# Designing a nanobody against a RelE/ParE family toxin

The target is a type II toxin-antitoxin system RelE/ParE family toxin from Gemmataceae, possibly a single domain of it: MAPERTIHKSEVATADLTELADHFLERAGPAVALRFLDAAEHAFEQLVAMPRIGAVLGLDELPYEDIRRWQIDGFGRLMILYREVADGVEVIRVLHAARDIPAVLRTVPA

The starting nanobody, numbered sequentially along its chain, is: QVQLQESGGGLVQAGGSLRLSCTYSGQISSILGLGWFRQAPGKERETVATIVVSDGSTQYADAVKGRFTISRDNAKDTVYLEMNSLKPEDTAVYYCASLYYVSDGRTEFNWGQGTQVTVSS

Predicted complex (target, then binder):
């Protein structure tokens, strides 16, 4: 079977996206919210095509050694935390770059 | 702007080898990653192999692991795809692509015109 490259979103990452879209809708209107969703999808397509393009976070503890980050174009305070998997990428979180990343990752169910 | 020019495609018998070349020019310092992709008739374009500029990391589709090798020659601004042990299912148009910074810090893929690879039994 030739694998189709797939973007897998964790339950928490899906919630992150919904919360961010709602935030932009409430604070800046539907045009900005749609632009965020389009920009996020654009970023996911880039990661599926080149899974290793994001910088490794450099965390020394399992299971986080392979987590990478990538930016969402036009929303520079947001980053995608993800890892490469056998058939694509797994998006773990979408969050503000200023957050305590190790702490946030410890709250994500596997 | 980044410009890409592929070459090296052709007709080859199963079990044979080909090397594809892709020369890139223009604002090459903005390139973050390079890759080879392919599209067979009636199928979606798929990743074949990629190489990250900053650290040389490579990634391959499962169907080509052990048979294909991506490499980069910085002196010639060229990325290669060495294809060995070719199979009829490798028949496709092969595209070179770059992921690069455009103005305003955005990132985009730029695509070559494609080169046909046909593997006959």
């Amino acid at each position: 079977m030739a694998p189709e490259r797939t973007i897998h979103k964790s339950e928490v990452a899906t919630a992150d996206l919904t919360e961010l879209a709602d935030h932009f809708l409430e604070r800046a209107g539907p045009a900005v919210a749609l632009r965020f969703l389009d920009a996020a999808e654009h970023a996911f397509e880039q990661l599926v095509a080149m899974p290793r393009i994001g910088a490794v976070l450099g965390l020394d503890e399992l299971p986080y050694e392979d987590i990478r980050r990538w930016q969402i174009d036009g929303f520079g305070r947001l980053m995608i935390l993800y890892r490469e998997v056998a058939d694509g990428v797994e998006v773990i979180r979408v969050l503000h770059a200023a957050r305590d990343i190790p702490a946030v990752l410890r709250t994500v169910p596997a | 702007q980044v410009q890409l020019q592929e070459s090296g495609g052709g007709l080859v018998q199963a079990g044979g080898s080909l090397r594809l070349s892709c020369t890139y020019s223009g604002q090459i310092s903005s390139i973050l990653g390079l890759g080879w992709f392919r599209q067979a008739p009636g199928k979606e374009r798929e990743t074949v192999a990629t190489i990250v500029v900053s650290d040389g990391s490579t990634q391959y589709a499962d169907a080509v692991k052990g048979r294909f090798t991506i490499s980069r020659d910085n002196a010639k601004d060229t990325v290669y795809l060495e294809m060995n042990s070719l199979k009829p299912e490798d028949t496709a148009v092969y595209y070179c692509a770059s992921l690069y910074y455009v103005s305003d810090g955005r990132t985009e893929f730029n695509w070559g015109q494609g080169t046909q690879v046909t593997v006959s039994s």

All structures and binding outcomes here are predictions drawn from modelled interfaces, and none is a measurement.

## 1. T107N/E108H/F109Y

The CDR3 variant T107N/E108H/F109Y is predicted to bind far worse than the starting design, which remains the incumbent. Binder T107 originally hydrogen-bonds to target H42, Q46 and D73 and rests against W70. Binder F109 covers target Q46, A49 and M50, while E108 only grazes the surface. The variant cannot be placed reliably. Asparagine lacks threonine's methyl group and tyrosine adds a hydroxyl near a nonpolar patch, so either may contribute.

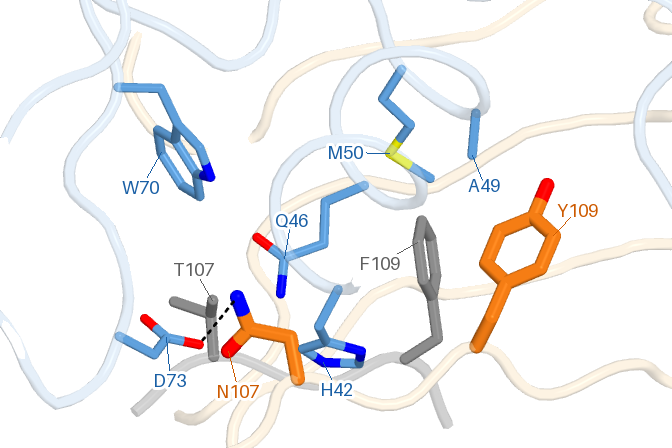
T107N and F109Y near target Q46, A49, M50 and D73, with old side chains gray, new ones orange and target residues blue. Only one of the repeated predictions is pictured each time, with dashes for its possible hydrogen bonds; the text goes by what most predictions agree on, which may be fewer bonds.

## 2. L32W/T107N

L32W/T107N underperforms badly in silico. In the incumbent, CDR1 residue L32 lies against target I53, where a much larger tryptophan might not fit. T107N again replaces a hydrogen-bonding threonine, and again no dependable complex emerges. This raises suspicion about position 107, although neither variant changes it alone.

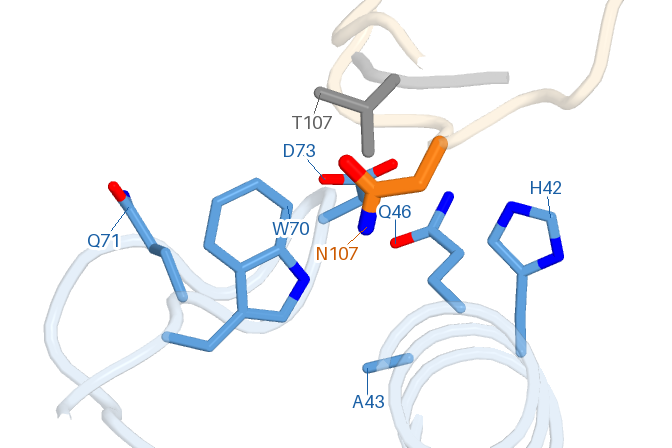
T107N, overlaid on the incumbent's pose, near target H42, Q46, W70 and D73.

## 3. G33E/L99N

By the model, G33E/L99N is much less likely to bind. CDR3 residue L99 normally nestles among target Q46, M50, I53 and W70, while G33 in CDR1 lightly touches the same methionine and isoleucine. The variant's contacts are uncertain, but a charge and a polar amide beside this largely hydrophobic patch would probably be costly to bury.

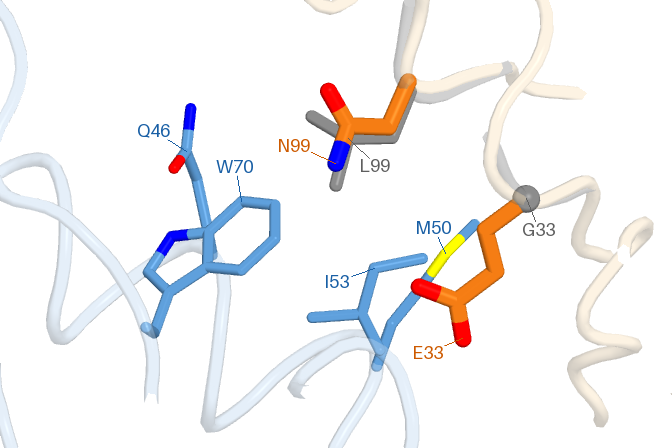
L99N and G33E, overlaid on the incumbent's pose, with target Q46, M50, I53 and W70.

## 4. S57Q/G105N

S57Q/G105N is predicted to bind better and becomes the incumbent. In CDR2, S57 rests against target R52, whereas the longer glutamine hydrogen-bonds to target R68. In CDR3, position 105 goes from brushing target D73 to forming a backbone-to-backbone hydrogen bond with target G74. That bond needs no side chain, so asparagine may act by restricting a flexible loop. Either mutation could account for the gain.

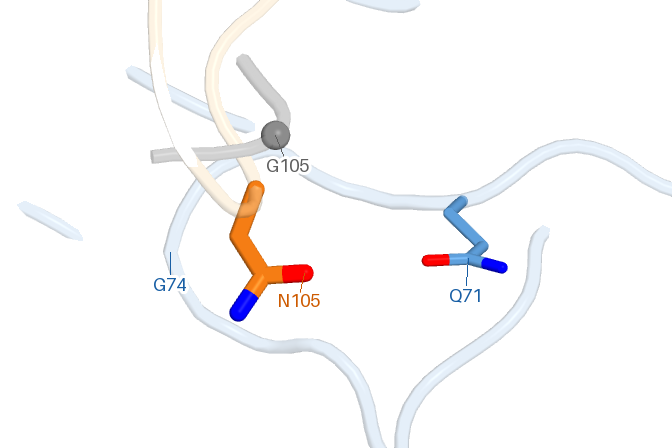
G105N beside target Q71 and G74.

## 5. L34M/G35P/R106S

L34M/G35P/R106S is expected to reduce affinity sharply. Binder L34 and G35 in CDR1 make only glancing contact with target M50, as does R106 in CDR3 with target D73. Such light contacts do not explain why the variant has no convincing placement. Proline removes a backbone hydrogen-bond donor and may distort the nanobody's own strand.

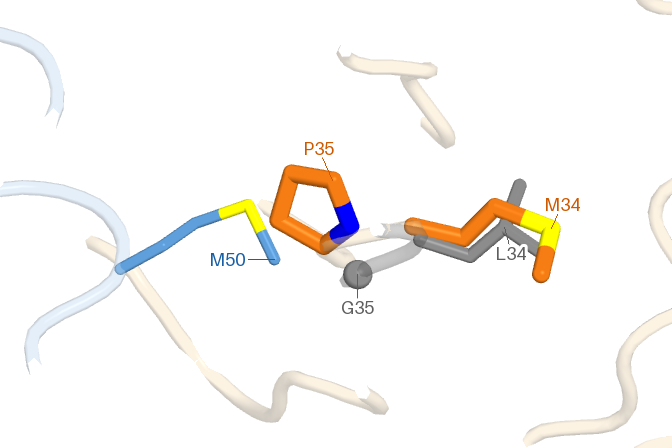
G35P and L34M beside target M50.

## 6. Q59D/R106M

Q59D/R106M outperforms the incumbent in silico, and both mutations are carried forward. CDR2 position 59 exchanges contact with target P51 for a salt bridge to target R5, although the aspartate also sits near the like-charged target E84. Binder M106 settles against target D73, which the arginine hardly touches despite its opposite charge.

Nearby, the backbone of binder N105 gains a hydrogen bond to target Q71, while that of T107 loses its bond to target Q46. The benefit may come from the salt bridge, the adjusted CDR3 contacts or both.

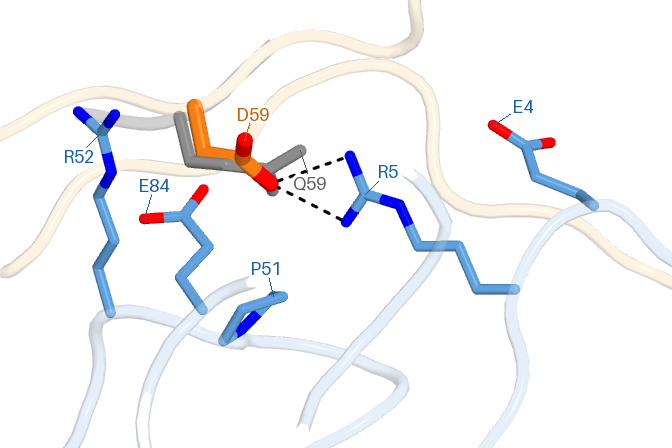
Q59D among target R5, P51, R52 and E84.

## 7. D59F/V102I

D59F/V102I is predicted to bind worse, so the incumbent stays. Phenylalanine gives up the salt bridge to target R5 and instead lies against target P51, R52 and E84. CDR3 position 102 makes no lasting contact with either side chain. Binder Y101 and N105 also lose their hydrogen bonds to target Q71, so the lost polar contacts may outweigh the new packing in this combination.

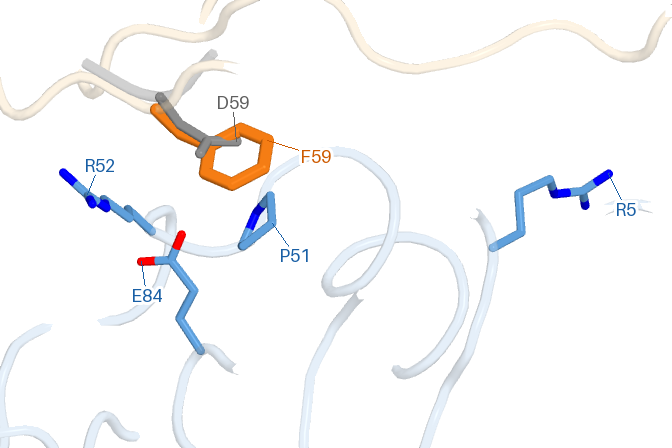
D59F among target R5, P51, R52 and E84.

## 8. G33S/Y101F

G33S/Y101F is far less likely to bind, by the model. Phenylalanine lacks the hydroxyl with which CDR3 residue Y101 presumably bonds to target Q71, and serine adds a side chain close to target M50 and I53. Both changes are chemically small, yet the pair leaves no trustworthy binding geometry, suggesting that at least one position is tightly constrained.

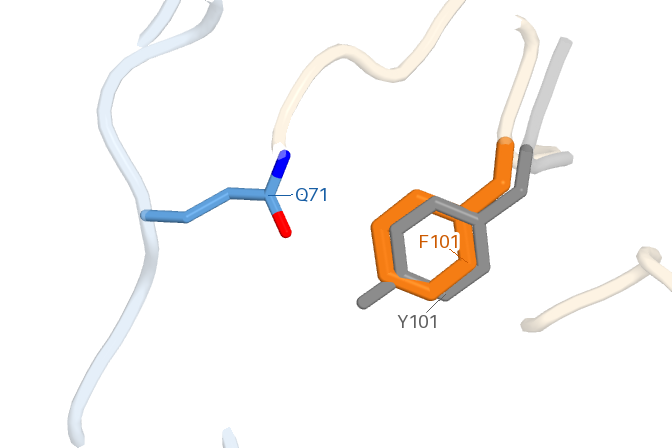
Y101F, overlaid on the incumbent's pose, beside target Q71.

## 9. G33H/T107P

A large drop in affinity is expected from G33H/T107P. The incumbent's T107 hydrogen-bonds to target Q46 and D73 through its side chain, and to D73 through its backbone too. Proline offers neither a hydroxyl nor a backbone NH, while histidine may crowd the space near target M50 and I53. Without a reliable complex, these explanations remain inferences.

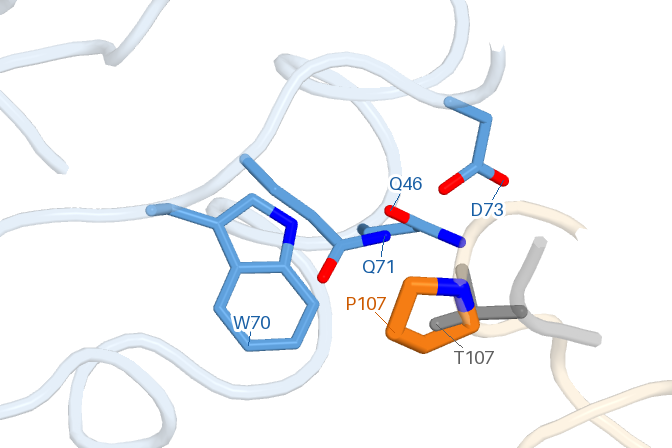
T107P, overlaid on the incumbent's pose, near target Q46, W70, Q71 and D73.

## 10. A97L/Y101E

A97L/Y101E underperforms by a wide margin in silico. At the base of CDR3, leucine makes fuller contact with target M50 than alanine does, but binder F37 loses its own contact there. Glutamate at 101 fails to keep the tyrosine's bond to target Q71. Hydrogen bonds from binder T47 to target A49 and from binder N105 to target Q71 also disappear. One closer contact seems a poor trade for this wider disruption.

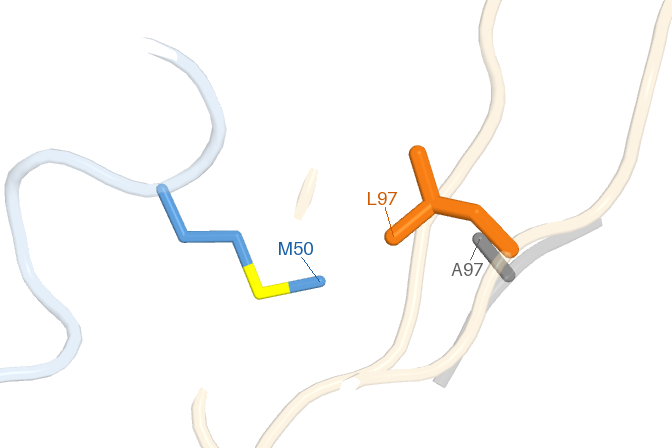
A97L beside target M50.

## 11. T58V/D59S/F109V

T58V/D59S/F109V is predicted to bind much worse. Serine cannot reproduce the salt bridge from binder D59 to target R5, and valine offers less surface than F109 for covering target Q46, A49 and M50. CDR2 residue T58 bonds to target R52 through its backbone, which valine could in principle preserve. The variant has no dependable placement, and the effects cannot be separated.

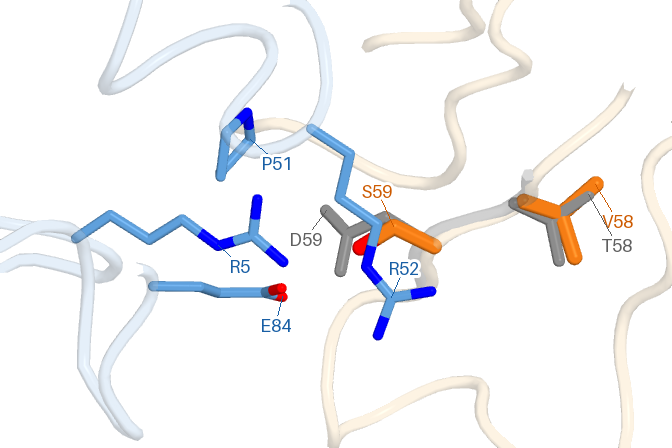
D59S and T58V, overlaid on the incumbent's pose, with target R5, P51, R52 and E84.

## 12. L34F/V53T/D59F

By the model, L34F/V53T/D59F makes binding far less likely. Binder F59 replaces the salt bridge with packing against target R5, P51, R52 and E84. Binder position 34 still only skims target M50, CDR2 position 53 stays out of steady contact, and binder E46 no longer approaches the like-charged target E4. These contacts hardly explain so large a loss; the bulky F34 may strain the nanobody's core.

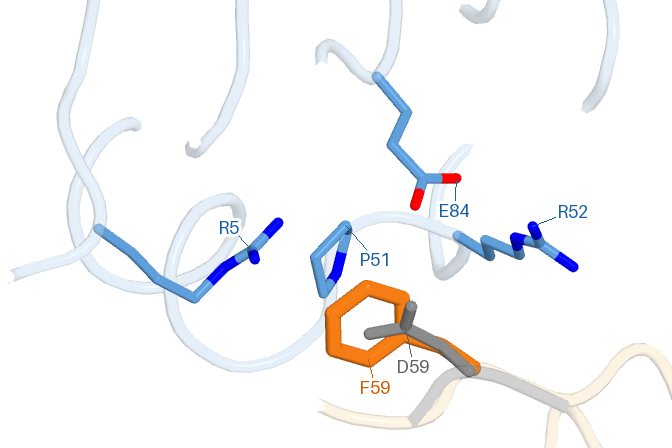
D59F with target R5, P51, R52 and E84.

## 13. D59F/Y100V/V102I

D59F/Y100V/V102I is expected to enhance affinity and becomes the incumbent. Binder F59 again trades the salt bridge for contact across target R5, P51, R52 and E84. Binder L32 loses contact with target I53 and W70, and the like-charge pairing of binder E46 with target E4 disappears.

This variant differs from variant 7 only by Y100V, so that mutation turns a loss into a gain in this background. Neither position 100 nor 102 steadily touches the target, before or after, which suggests an indirect effect on the shape of CDR3.

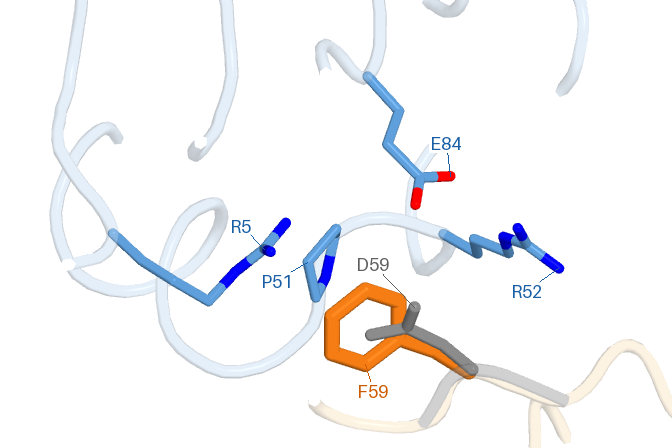
D59F surrounded by target R5, P51, R52 and E84.

## 14. Y101F/F109Y

Y101F/F109Y is predicted to bind far worse. Removing the hydroxyl at binder position 101 reduces a hydrogen bond with target Q71 to a faint touch. Adding one at 109 keeps contact with target M50 but loses the packing against target Q46 and A49. Tyrosine and phenylalanine appear not to be interchangeable at one or both sites.

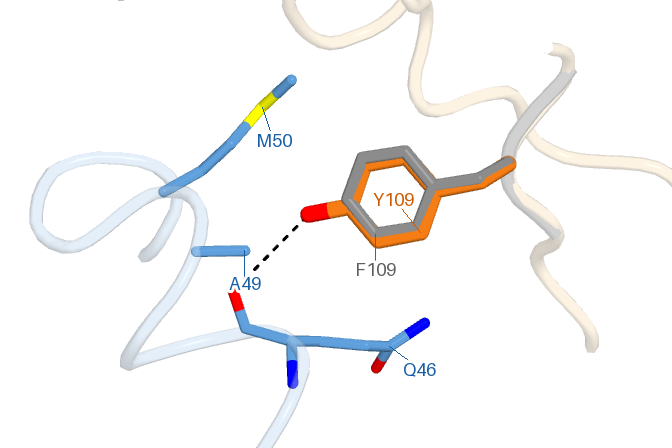
F109Y beside target Q46, A49 and M50.

## 15. G33I/M106S/T107K

In silico, G33I/M106S/T107K greatly underperforms the incumbent. Serine offers less surface than binder M106 against target D73. Lysine could attract that aspartate, but is probably too long to reproduce the hydrogen bonds of T107. Isoleucine adds bulk near target M50 and I53, and as with earlier variants that replace binder G33, no credible complex is found.

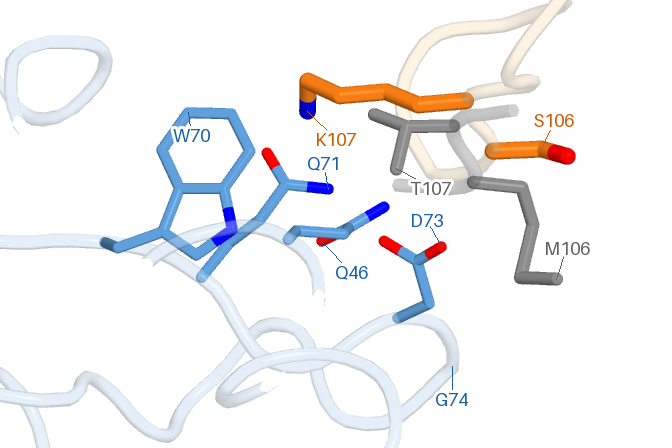
T107K and M106S, overlaid on the incumbent's pose, near target Q46, W70, D73 and G74.

## 16. F59Q/Y101M/M106G

F59Q/Y101M/M106G is expected to reduce affinity substantially. Glutamine at 59 retains contact with target P51 and R52 but not R5 or E84. Methionine at 101 loses the bond to target Q71, and glycine at 106 merely grazes target Q71 and D73. Binder F37 also loses contact with target M50. Binder L99 and T107 gain contacts with target Q46, and T107 with target W70, but these apparently cannot compensate.

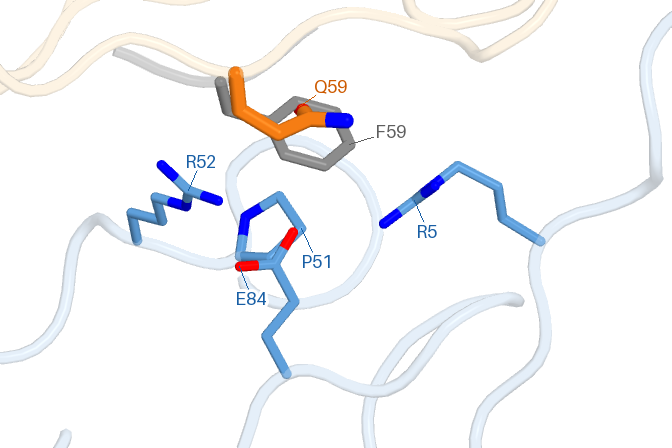
F59Q among target R5, P51, R52 and E84.

## 17. F59I/A97Y/T107N

F59I/A97Y/T107N is much less likely to bind, by the model. Isoleucine removes the ring spanning target R5, P51, R52 and E84, while tyrosine may overfill the space beside target M50. Asparagine once more puts the bonds from binder T107 to target Q46 and D73 at risk. The variant's position on the target is too uncertain to reveal new contacts.

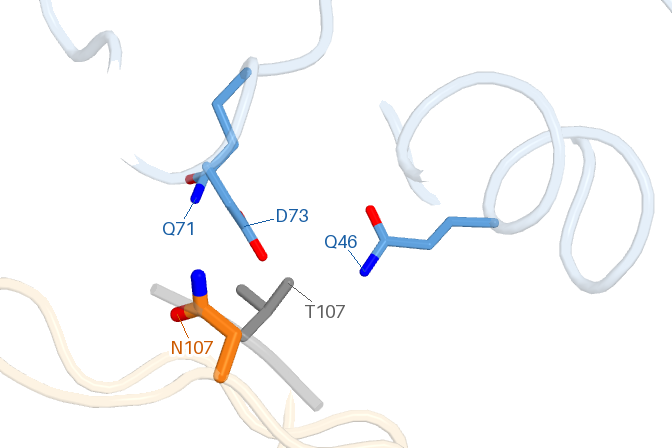
T107N, overlaid on the incumbent's pose, near target Q46, Q71 and D73.

## 18. N105S/M106F

N105S/M106F is predicted to bind worse and is not kept. Serine preserves the backbone hydrogen bond to target G74, and phenylalanine extends the methionine's contact with target D73 to include G74. The contacts do not explain the decline, which may reflect a less favorable loop conformation.

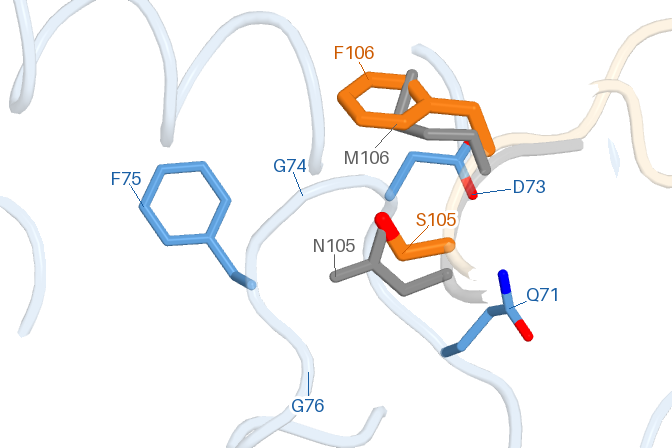
N105S and M106F beside target Q71, D73, G74, F75 and G76.

## What the predictions favor

The best design is variant 13, which carries S57Q/Q59F/Y100V/V102I/G105N/R106M relative to the start. It is predicted to bind far better than the starting nanobody, with moderate confidence in the modelled interface.

Its sequence is: QVQLQESGGGLVQAGGSLRLSCTYSGQISSILGLGWFRQAPGKERETVATIVVSDGQTFYADAVKGRFTISRDNAKDTVYLEMNSLKPEDTAVYYCASLVYISDNMTEFNWGQGTQVTVSS

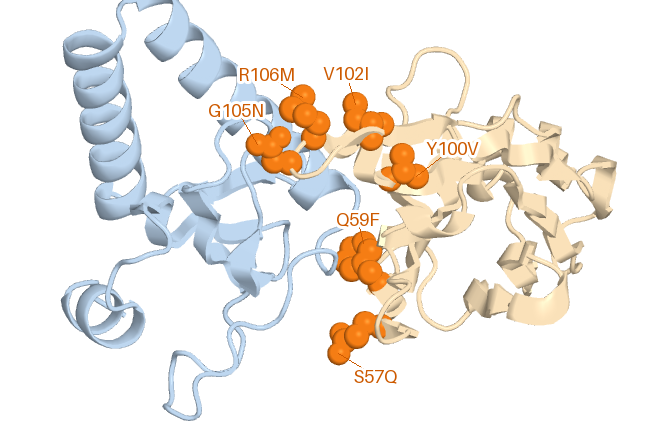
The whole final complex, with the target pale blue, the binder pale orange and side chains that differ from the start as orange spheres.

The predictions favor a hydrophobic cover over target A49, M50, I53 and W70, supplied by binder F37, V52, L99 and F109 with help from T50. Polar contacts surround it: binder T107 bonds to target Q46 and D73, Y101 to target Q71, and Q57 to target R68. Hydrogen bonds involving backbone join binder T47, T58 and N105 to target A49, R52 and G74, respectively. This argues for a short hydroxyl side chain at 107, tyrosine at 101 and a long polar group at 57, with methionine at 106 resting against target D73.

Binder position 59 depends on context. Aspartate can pair with target R5, while phenylalanine covers the surrounding patch but comes out ahead only alongside Y100V.

The predictions disfavor variants that add a side chain at binder position 33, put proline at 35, enlarge 97, make 99 polar, or replace Y101, T107 or F109. Each of these changes appears only with other mutations, so the firmest warnings are those that recur: keep G33, Y101, T107 and F109.